# Fitting a nanobody to the edge of a dehydrogenase

The surface at issue was a patch where the end of a helix met two strands and their neighbouring loops. It offered a mix of charged side chains, small hydrophobic spots and exposed backbone. It belonged to an NAD(P)-dependent dehydrogenase of the short-chain alcohol dehydrogenase family, from Pseudomonadota, and the sequence used may represent just one domain.

Target sequence: MTQRTFLVTGATKGIGLALTERLIGDGHRVVGLAREASDFPGELVRVDLADRDATNAVLQDLVRRHSFDGVVNNVALVRP

The binder was a 125-residue nanobody that started as: EVQLLESGGGLVQPGGSLRLSCAASGRTSSLSLMGWFRQAPGKGREFVATIFLRSGNAYYGDSVKGRFTISRDNSKNTAYLQMNSLRAEDTAVYYCAAAEPGVALREPNEDELYWGQGTQVTVSS

Predicted complex (target, then binder):
């Protein structure tokens, strides 16, 4: 089985966490993005996605370190 | 550092059952996954099963689904593999493995995994 690597936003709770466990259980790697530290089974990178400069810096670093096969956006940004 | 010690292997007839145990010691609080691989003579290691220690959710290789069940007892830092309906092709050395967060337990040669020494399971008439 070919191991794939996924980037999951909103990864530490709800559907994002369930998806992460399923992907890892199938033998894939998951990098998760979340604002808060948590007990997460994949690689966790803390970032506030509303902070555009921080998010860009994190994404540039992650793309250098990983060859992502998919992205799951599990976070909606809500503007007032 | 984490050390893993397997037990429960042996000789069994086709259709029989065995239960393997893997006791973890050392820095076990750093682990997110435990599981099993197996290696038949002349073949590479094959993924068998994994369990997430926090949630208890389990995942299986296709060749063992419906026959094997992985479980864990966190108070004993131990994972178990119940093997039912055993077949000759299940004959292998079974290795316990464990992973910290960020490491998938599907790739058998990962330097990121902790490994036990292996226990022999032989299914023969």
């Amino acid at each position: 089985m070919t191991q794939r690597t996924f980037l999951v936003t909103g990864a530490t709770k709800g559907i994002g966490l369930a998806l992460t466990e399923r992907l890892i259980g199938d033998g894939h790697r998951v990098v998760g993005l979340a604002r808060e530290a948590s007990d997460f089974p994949g690689e966790l990178v803390r970032v506030d996605l509303a902070d555009r400069d921080a998010t860009n810096a994190v994404l540039q670093d992650l793309v250098r370190r990983h060859s992502f096969d998919g992205v799951v956006n599990n976070v909606a940004l809500v503007r007032p | 550092e984490v050390q893993l010690l397997e037990s429960g292997g042996g000789l069994v007839q086709p259709g029989g059952s065995l239960r393997l145990s893997c006791a973890a010691s050392g820095r076990t609080s750093s682990l997110s996954l435990m599981g099993w691989f197996r290696q038949a003579p002349g073949k590479g290691r094959e993924f068998v099963a994994t369990i997430f220690l926090r949630s208890g959710n389990a995942y299986y290789g296709d060749s063992v689904k419906g026959r094997f069940t992985i479980s864990r007892d966190n108070s004993k830092n131990t994972a178990y593999l119940q093997m039912n309906s055993l077949r000759a092709e299940d004959t292998a050395v079974y290795y316990c493995a464990a992973a910290e967060p960020g490491v998938a337990l599907r790739e058998p040669n990962e330097d990121e995994l902790y490994w036990g020494q292996g226990t022999q399971v032989t299914v023969s008439s």

Every structure and outcome here was computed rather than measured, with changes in binding reflecting how a structure prediction model judged each interface. Numbering is sequential along each chain and follows no antibody scheme. Each variant was built on and compared with the best design so far, called the working design. All edits lay in the nanobody's binding loops, CDR1, CDR2 and CDR3.

## The CDR2 and CDR3 loops

The first variant, p.Tyr59Leu + p.Gly102Ala, removed an aromatic ring from CDR2 and added a methyl group to CDR3. The starting design could not be placed reliably on the target, so none of its residues had known contacts. In terms of predicted binding, the pair made the nanobody inferior to the working design. Its placement was also uncertain, leaving no contacts to explain the loss.

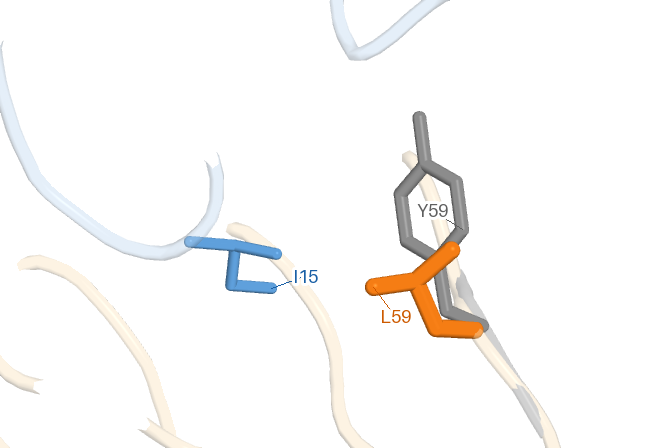
The p.Tyr59Leu edit near target Ile15, with the old binder laid onto the new pose, the old side chain in gray, the new one in orange and the target in blue. Each close-up shows one of several predicted models, with close polar atoms joined by dashes; the discussion ignores those that don't recur across predictions.

In CDR3, p.Gly102Leu + p.Glu107His replaced a flexible glycine with a branched hydrophobe and an acid with a mostly neutral ring. Our model estimated that this diminished binding. No dependable pose emerged to show why.

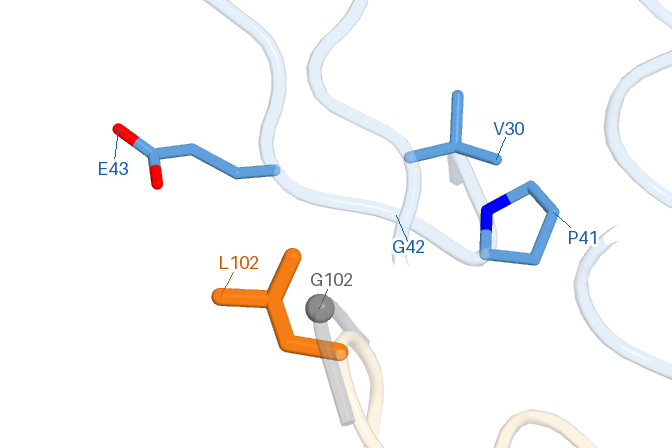
The p.Gly102Leu edit beside target Val30, Pro41, Gly42 and Glu43.

Next, p.Phe52Asn + p.Pro101Val exchanged a CDR2 aromatic for a small amide and removed a proline from CDR3. The pair seemed to reduce predicted affinity. Lost hydrophobic surface or a looser loop could have been responsible, but the complex was too uncertain to tell.

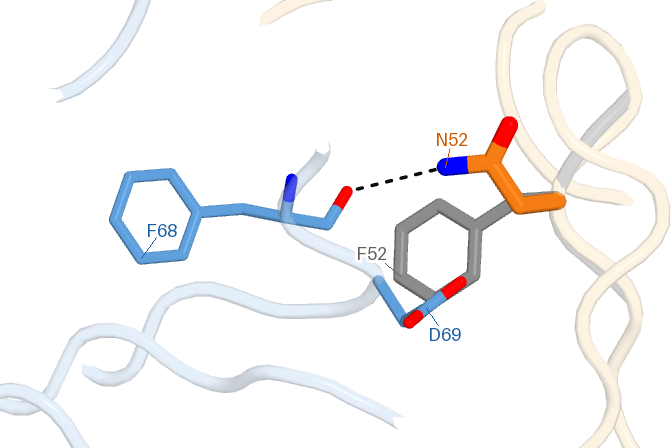
The p.Phe52Asn edit near target Phe68 and Asp69, with the old binder laid onto the new pose.

The following variant examined p.Tyr59Glu + p.Ala104Ser, which put an acid in CDR2 and a hydroxyl in CDR3. Modelled binding was diminished by it. Both positions became more polar, and the nanobody still had no clear seat on the target.

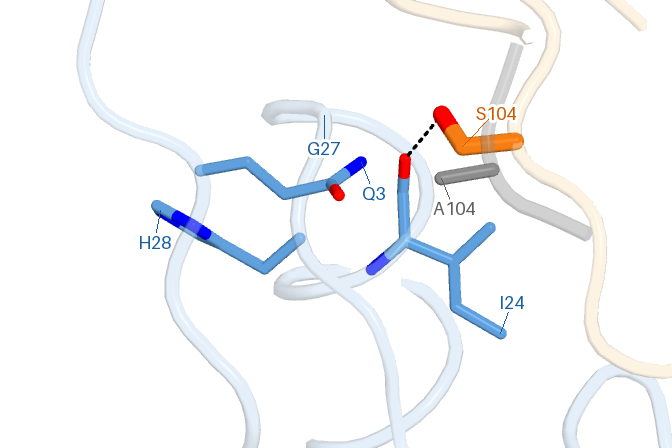
The p.Ala104Ser edit among target Gln3, Ile24, Gly27 and His28.

The same serine appeared in p.Ala104Ser + p.Asn109Ser, which also shortened a polar side chain later in CDR3. Judged against the working design, still the starting sequence, it conferred weaker predicted binding, again without usable contacts. Binder Ser104 was common to two losses but was never tested alone.

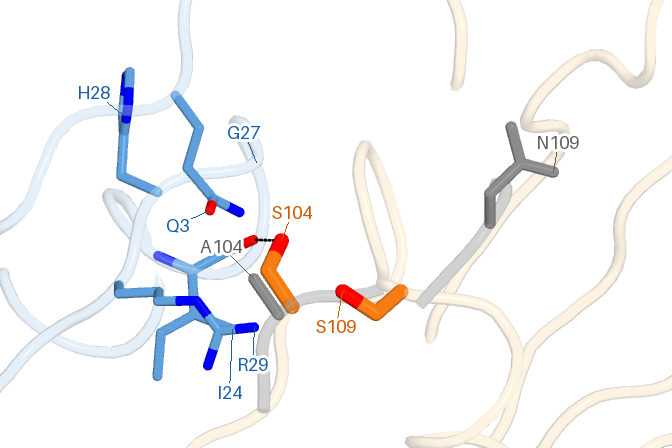
The p.Ala104Ser + p.Asn109Ser edits with target Gln3, Ile24, Gly27, His28 and Arg29.

With p.Tyr59Phe + p.Asn109Gln, the CDR2 ring shed its hydroxyl and the CDR3 amide grew by one carbon. The prediction flagged a possible affinity gain, and this became the working design.

The nanobody now took up a well-defined position. Its Phe59 rested against Glu21, Arg22 and Gly25 of the target helix, while its Gln109 made no lasting contact. A helical glycine leaves a shallow hollow, here bordered by the carbon stems of longer side chains, which plausibly suited a nonpolar ring. That would also fit the earlier losses with leucine and glutamate, although the two edits shared the credit.

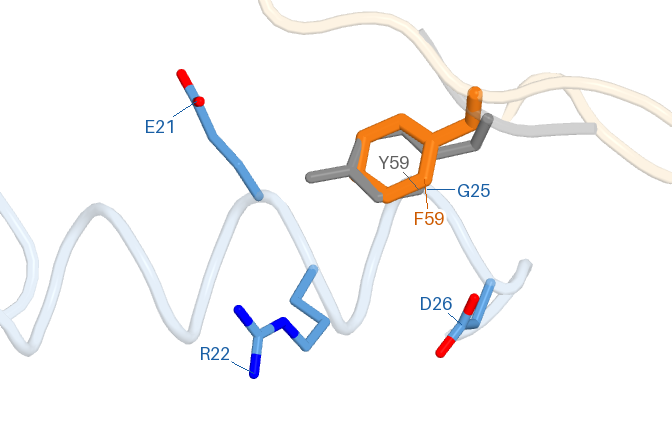
The p.Tyr59Phe edit beside target Glu21, Arg22, Gly25 and Asp26.

## Around the target's Pro41 loop

The variant p.Ser32Arg + p.Glu107Thr changed a CDR1 serine that grazed target Pro41 and a CDR3 glutamate that lay against target Met1. For modelled binding, it was superior to the working design, and both edits were carried forward.

Binder Arg32 stretched along target Asp39, Phe40 and Pro41, forming a salt bridge with the aspartate and a hydrogen bond to the phenylalanine's backbone. Its length and positive charge probably suited this acidic loop, though it was not tested alone. Binder Thr107 had no steady partner. Elsewhere, binder Leu33 gained contact with target Ile24, and binder Phe52 with target Gly25. In exchange, binder Pro101 eased away from target Pro41, and binder Arg106 lost a hydrogen bond to the backbone of target Gly25.

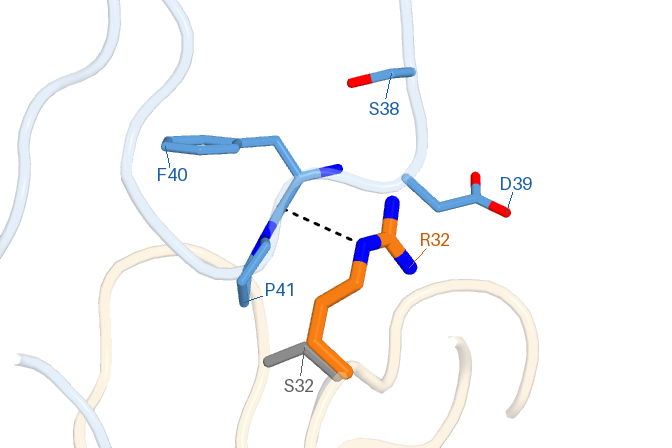
The p.Ser32Arg edit alongside target Ser38, Asp39, Phe40 and Pro41.

Then came p.Phe52Lys + p.Gly102Tyr. Binder Phe52 had nestled against target Glu21, Ile24, Gly25 and Pro41, while the backbone of binder Gly102 hydrogen-bonded to target Arg29 and to the backbone of target Pro41. Our model estimated that the pair greatly diminished binding. The defined pose disappeared, perhaps because lysine brought a charge to a largely nonpolar spot, or because tyrosine crowded a close approach between backbones.

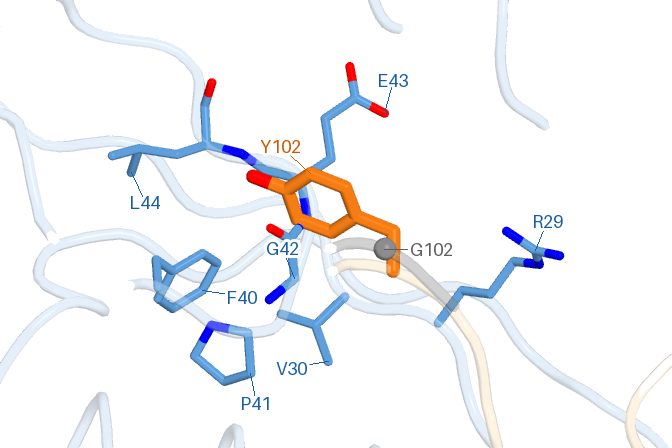
The p.Gly102Tyr edit near target Arg29, Val30 and Phe40 through Leu44, with the variant laid onto the earlier pose.

In p.Pro101Tyr + p.Glu112Gln, the outgoing proline had only brushed target Phe40, Pro41 and Gly42, and the glutamate had no regular partner. These CDR3 edits seemed to cut predicted affinity sharply, and the placement became unreliable. Such light contacts did not explain the loss, but proline restricts its backbone and may have held the neighbouring Gly102 in position.

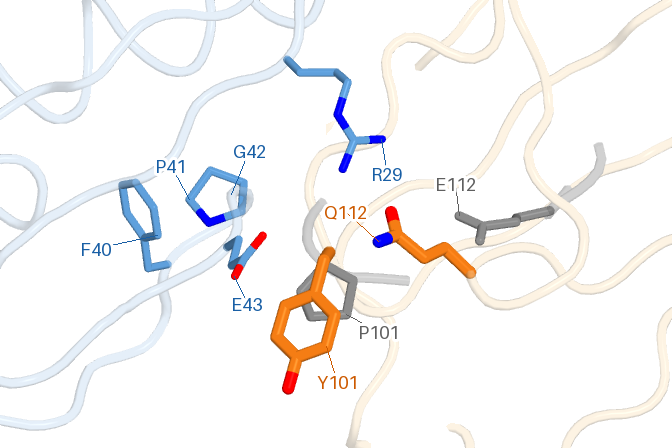
The p.Pro101Tyr + p.Glu112Gln edits with target Arg29 and Phe40 through Glu43.

The next variant tested larger hydrophobes through p.Leu33Phe + p.Phe52Trp. Both original residues touched target Ile24, with the phenylalanine spanning the target's helix and Pro41. Computed binding was strongly diminished, and no convincing pose remained. Two bulkier side chains may have overfilled the space, even though they kept its nonpolar character.

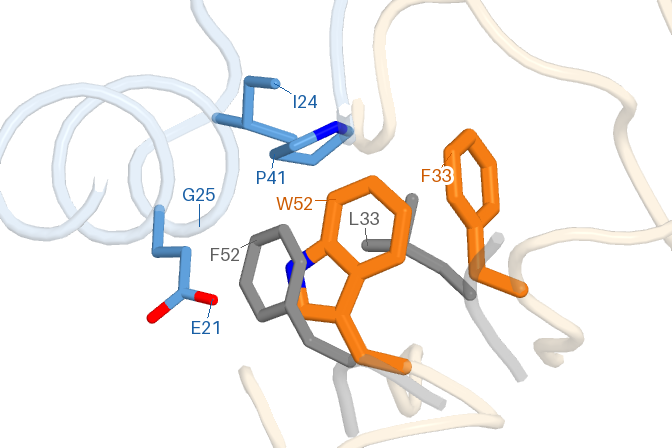
The p.Leu33Phe + p.Phe52Trp edits beside target Glu21, Ile24, Gly25 and Pro41.

## The target's Ile24 and N terminus

The pair p.Leu33Glu + p.Thr107Glu introduced two acids. One replaced the CDR1 leucine resting on target Ile24, and the other restored the original glutamate where threonine had made no consistent contact. Judged against the working design, it conferred improved predicted binding, and both edits were kept.

Binder Glu33 only skimmed target Ile24. Binder Glu107 lay against target Met1 and Gly27, and its backbone hydrogen-bonded to target Gln3. Binder Gln109 now hydrogen-bonded to that same glutamine and leaned on target Arg29, whose salt bridge passed from binder Glu110 to binder Glu112. Binder Arg106 lost its contact with target Gly27.

The gain probably involved this resettling of CDR3. However, position 107 had now changed in both directions within improved variants, so glutamate there could not be credited alone.

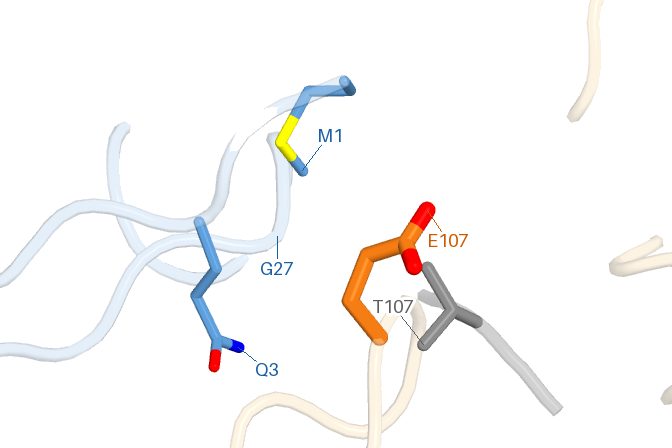
The p.Thr107Glu edit beside target Met1, Gln3 and Gly27.

## The target helix and its neighbouring loops

In p.Asn57Asp + p.Gly102Ser, the CDR2 asparagine had hydrogen-bonded to target Glu21, and the glycine's backbone to target Arg29 and Pro41. The prediction flagged a possible large loss of affinity, with no settled pose. Aspartate would have replaced a hydrogen bond donor with a negative charge facing another acid, and even serine may have been too large for the glycine's place.

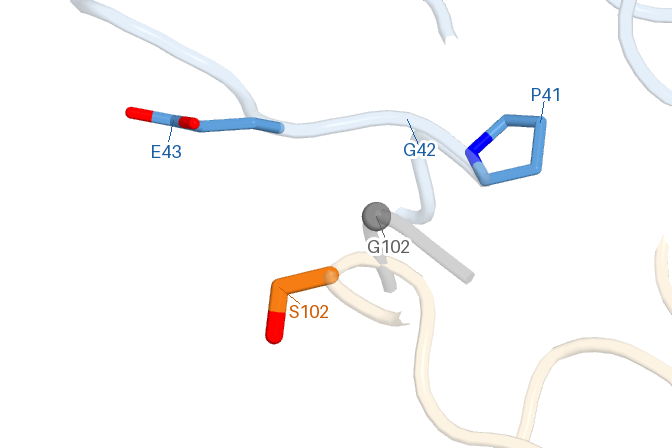
The p.Gly102Ser edit near target Pro41, Gly42 and Glu43, with the variant superimposed on the earlier pose.

The variant p.Gly102Leu + p.Val103Tyr enlarged that same glycine and the adjacent valine, which lightly touched target Ile24, Arg29 and Pro41. In predicted binding, it was far inferior to the working design. The model could no longer place it with confidence, presumably because the added bulk kept the CDR3 backbone from its partners.

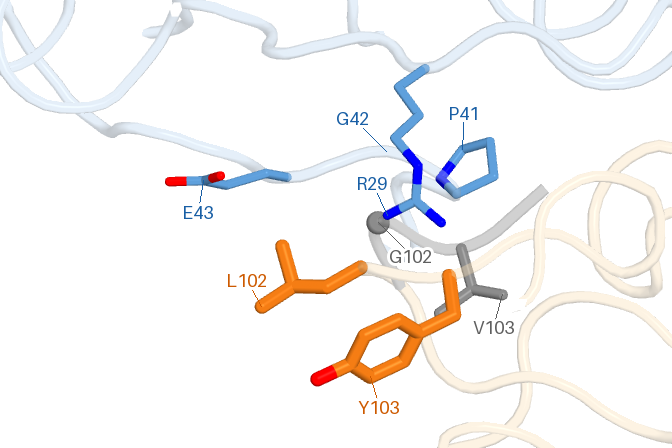
The p.Gly102Leu + p.Val103Tyr edits near target Arg29 and Pro41 through Glu43, overlaid on the earlier pose.

Also in CDR3, p.Pro101Met + p.Arg106Gln replaced the proline skimming the target's Pro41 loop and an arginine lying against target Asp26. Our model estimated that binding fell steeply, and the docking became uncertain. Methionine may have loosened the loop, while glutamine removed a positive charge beside a target acid.

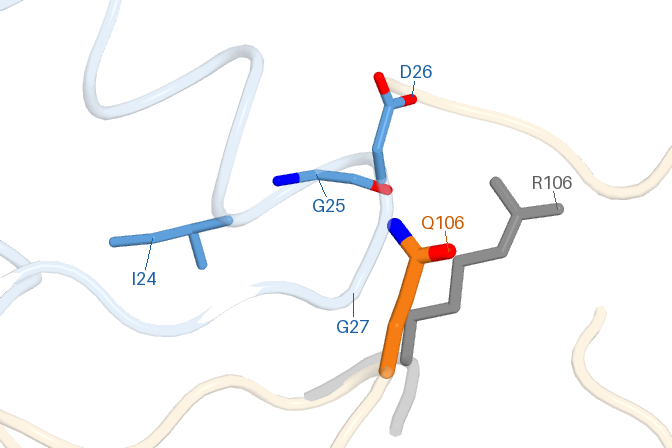
The p.Arg106Gln edit beside target Ile24 through Gly27, with the variant laid onto the earlier pose.

With p.Ser55Gly + p.Gly102Lys, CDR2 changed at a serine that hydrogen-bonded to target Glu21, and CDR3 at the glycine bonded to target Arg29 and Pro41. The pair seemed to weaken predicted affinity severely. No trustworthy pose survived. Plausible causes included the missing hydroxyl and a long, positive side chain near the target's arginine.

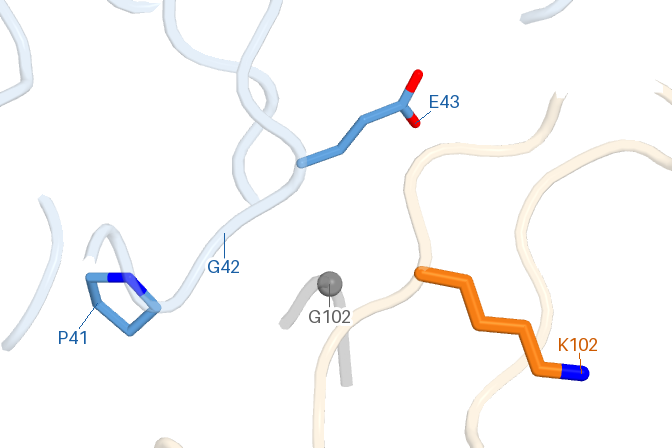
The p.Gly102Lys edit near target Pro41, Gly42 and Glu43, overlaid on the earlier pose.

Another variant examined p.Arg32Asp + p.Arg54Trp. Both binder arginines had rested on target Asp39, with the first also touching target Phe40 and Pro41 and hydrogen-bonding to that loop's backbone. Modelled binding was greatly diminished, and the arrangement was no longer clear. Removing two positive charges and adding a negative one probably made a poor match for the target's aspartate.

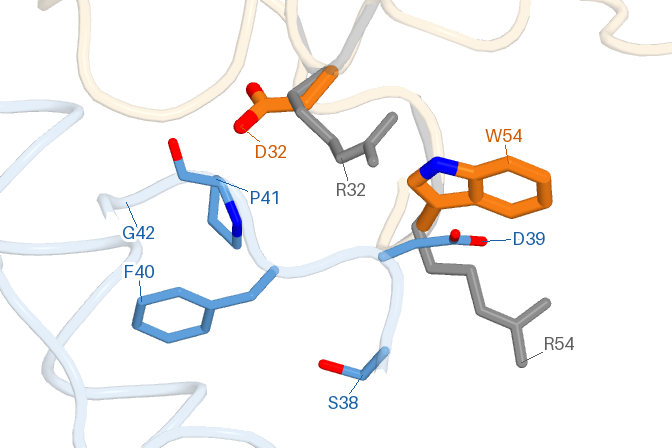
The p.Arg32Asp + p.Arg54Trp edits along target Ser38 through Gly42, superimposed on the earlier pose.

In p.Phe59His + p.Pro101Leu, the phenylalanine had covered target Glu21, Arg22 and Gly25, and the proline had grazed the target's Pro41 loop. Judged against the working design, the pair conferred much weaker predicted binding and left no reliable pose. The smaller, more polar histidine may have suited the helix less well, or losing proline may have unsettled CDR3.

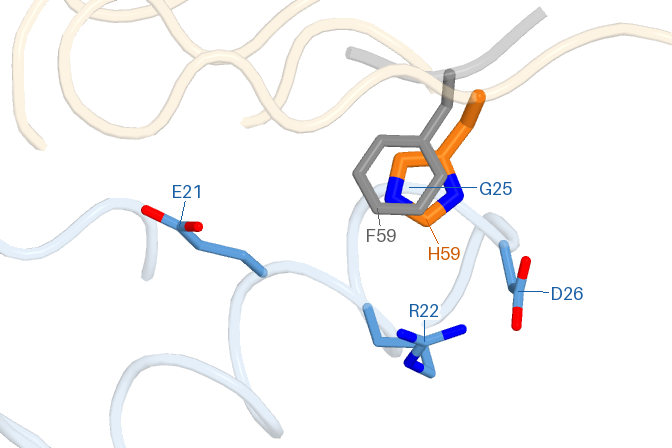
The p.Phe59His edit beside target Glu21, Arg22, Gly25 and Asp26.

## The whole interface

The best design overall carried p.Ser32Arg + p.Leu33Glu + p.Tyr59Phe + p.Asn109Gln, with position 107 back at its original glutamate. It had a confidently modelled interface and was predicted to bind far better than the start.

Final sequence: EVQLLESGGGLVQPGGSLRLSCAASGRTSSLREMGWFRQAPGKGREFVATIFLRSGNAFYGDSVKGRFTISRDNSKNTAYLQMNSLRAEDTAVYYCAAAEPGVALREPQEDELYWGQGTQVTVSS

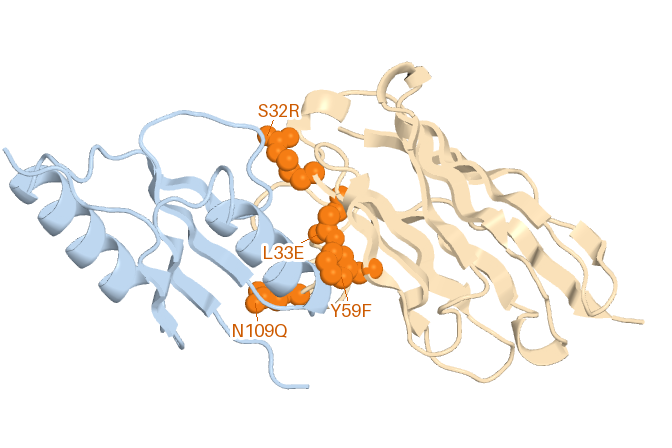
The final complex, with the target in pale blue, the binder in pale orange and side chains that differ from the start as orange spheres.

Against the target helix, the predictions favored phenylalanines at binder positions 52 and 59, with small hydrogen bond donors at 55 and 57 facing target Glu21. Beside the target's aspartates they favored arginines, at binder positions 32 and 54 for target Asp39 and at 106 for target Asp26.

In CDR3, they favored Pro101 followed by Gly102, whose backbone bonded directly to the target. Further along, binder Ala104 sat on target Gly27, binder Glu107 and Gln109 met the target's N terminus, and binder Glu112 supplied an acid for target Arg29.

The predictions argued against any side chain at binder position 102, replacing the proline at 101, enlarging 33 and 52 together, putting polar residues at 52 or 59, and setting acids opposite target Glu21 or Asp39. Because every variant carried two edits, these preferences remained inferences, best supported at positions where several different replacements fared alike.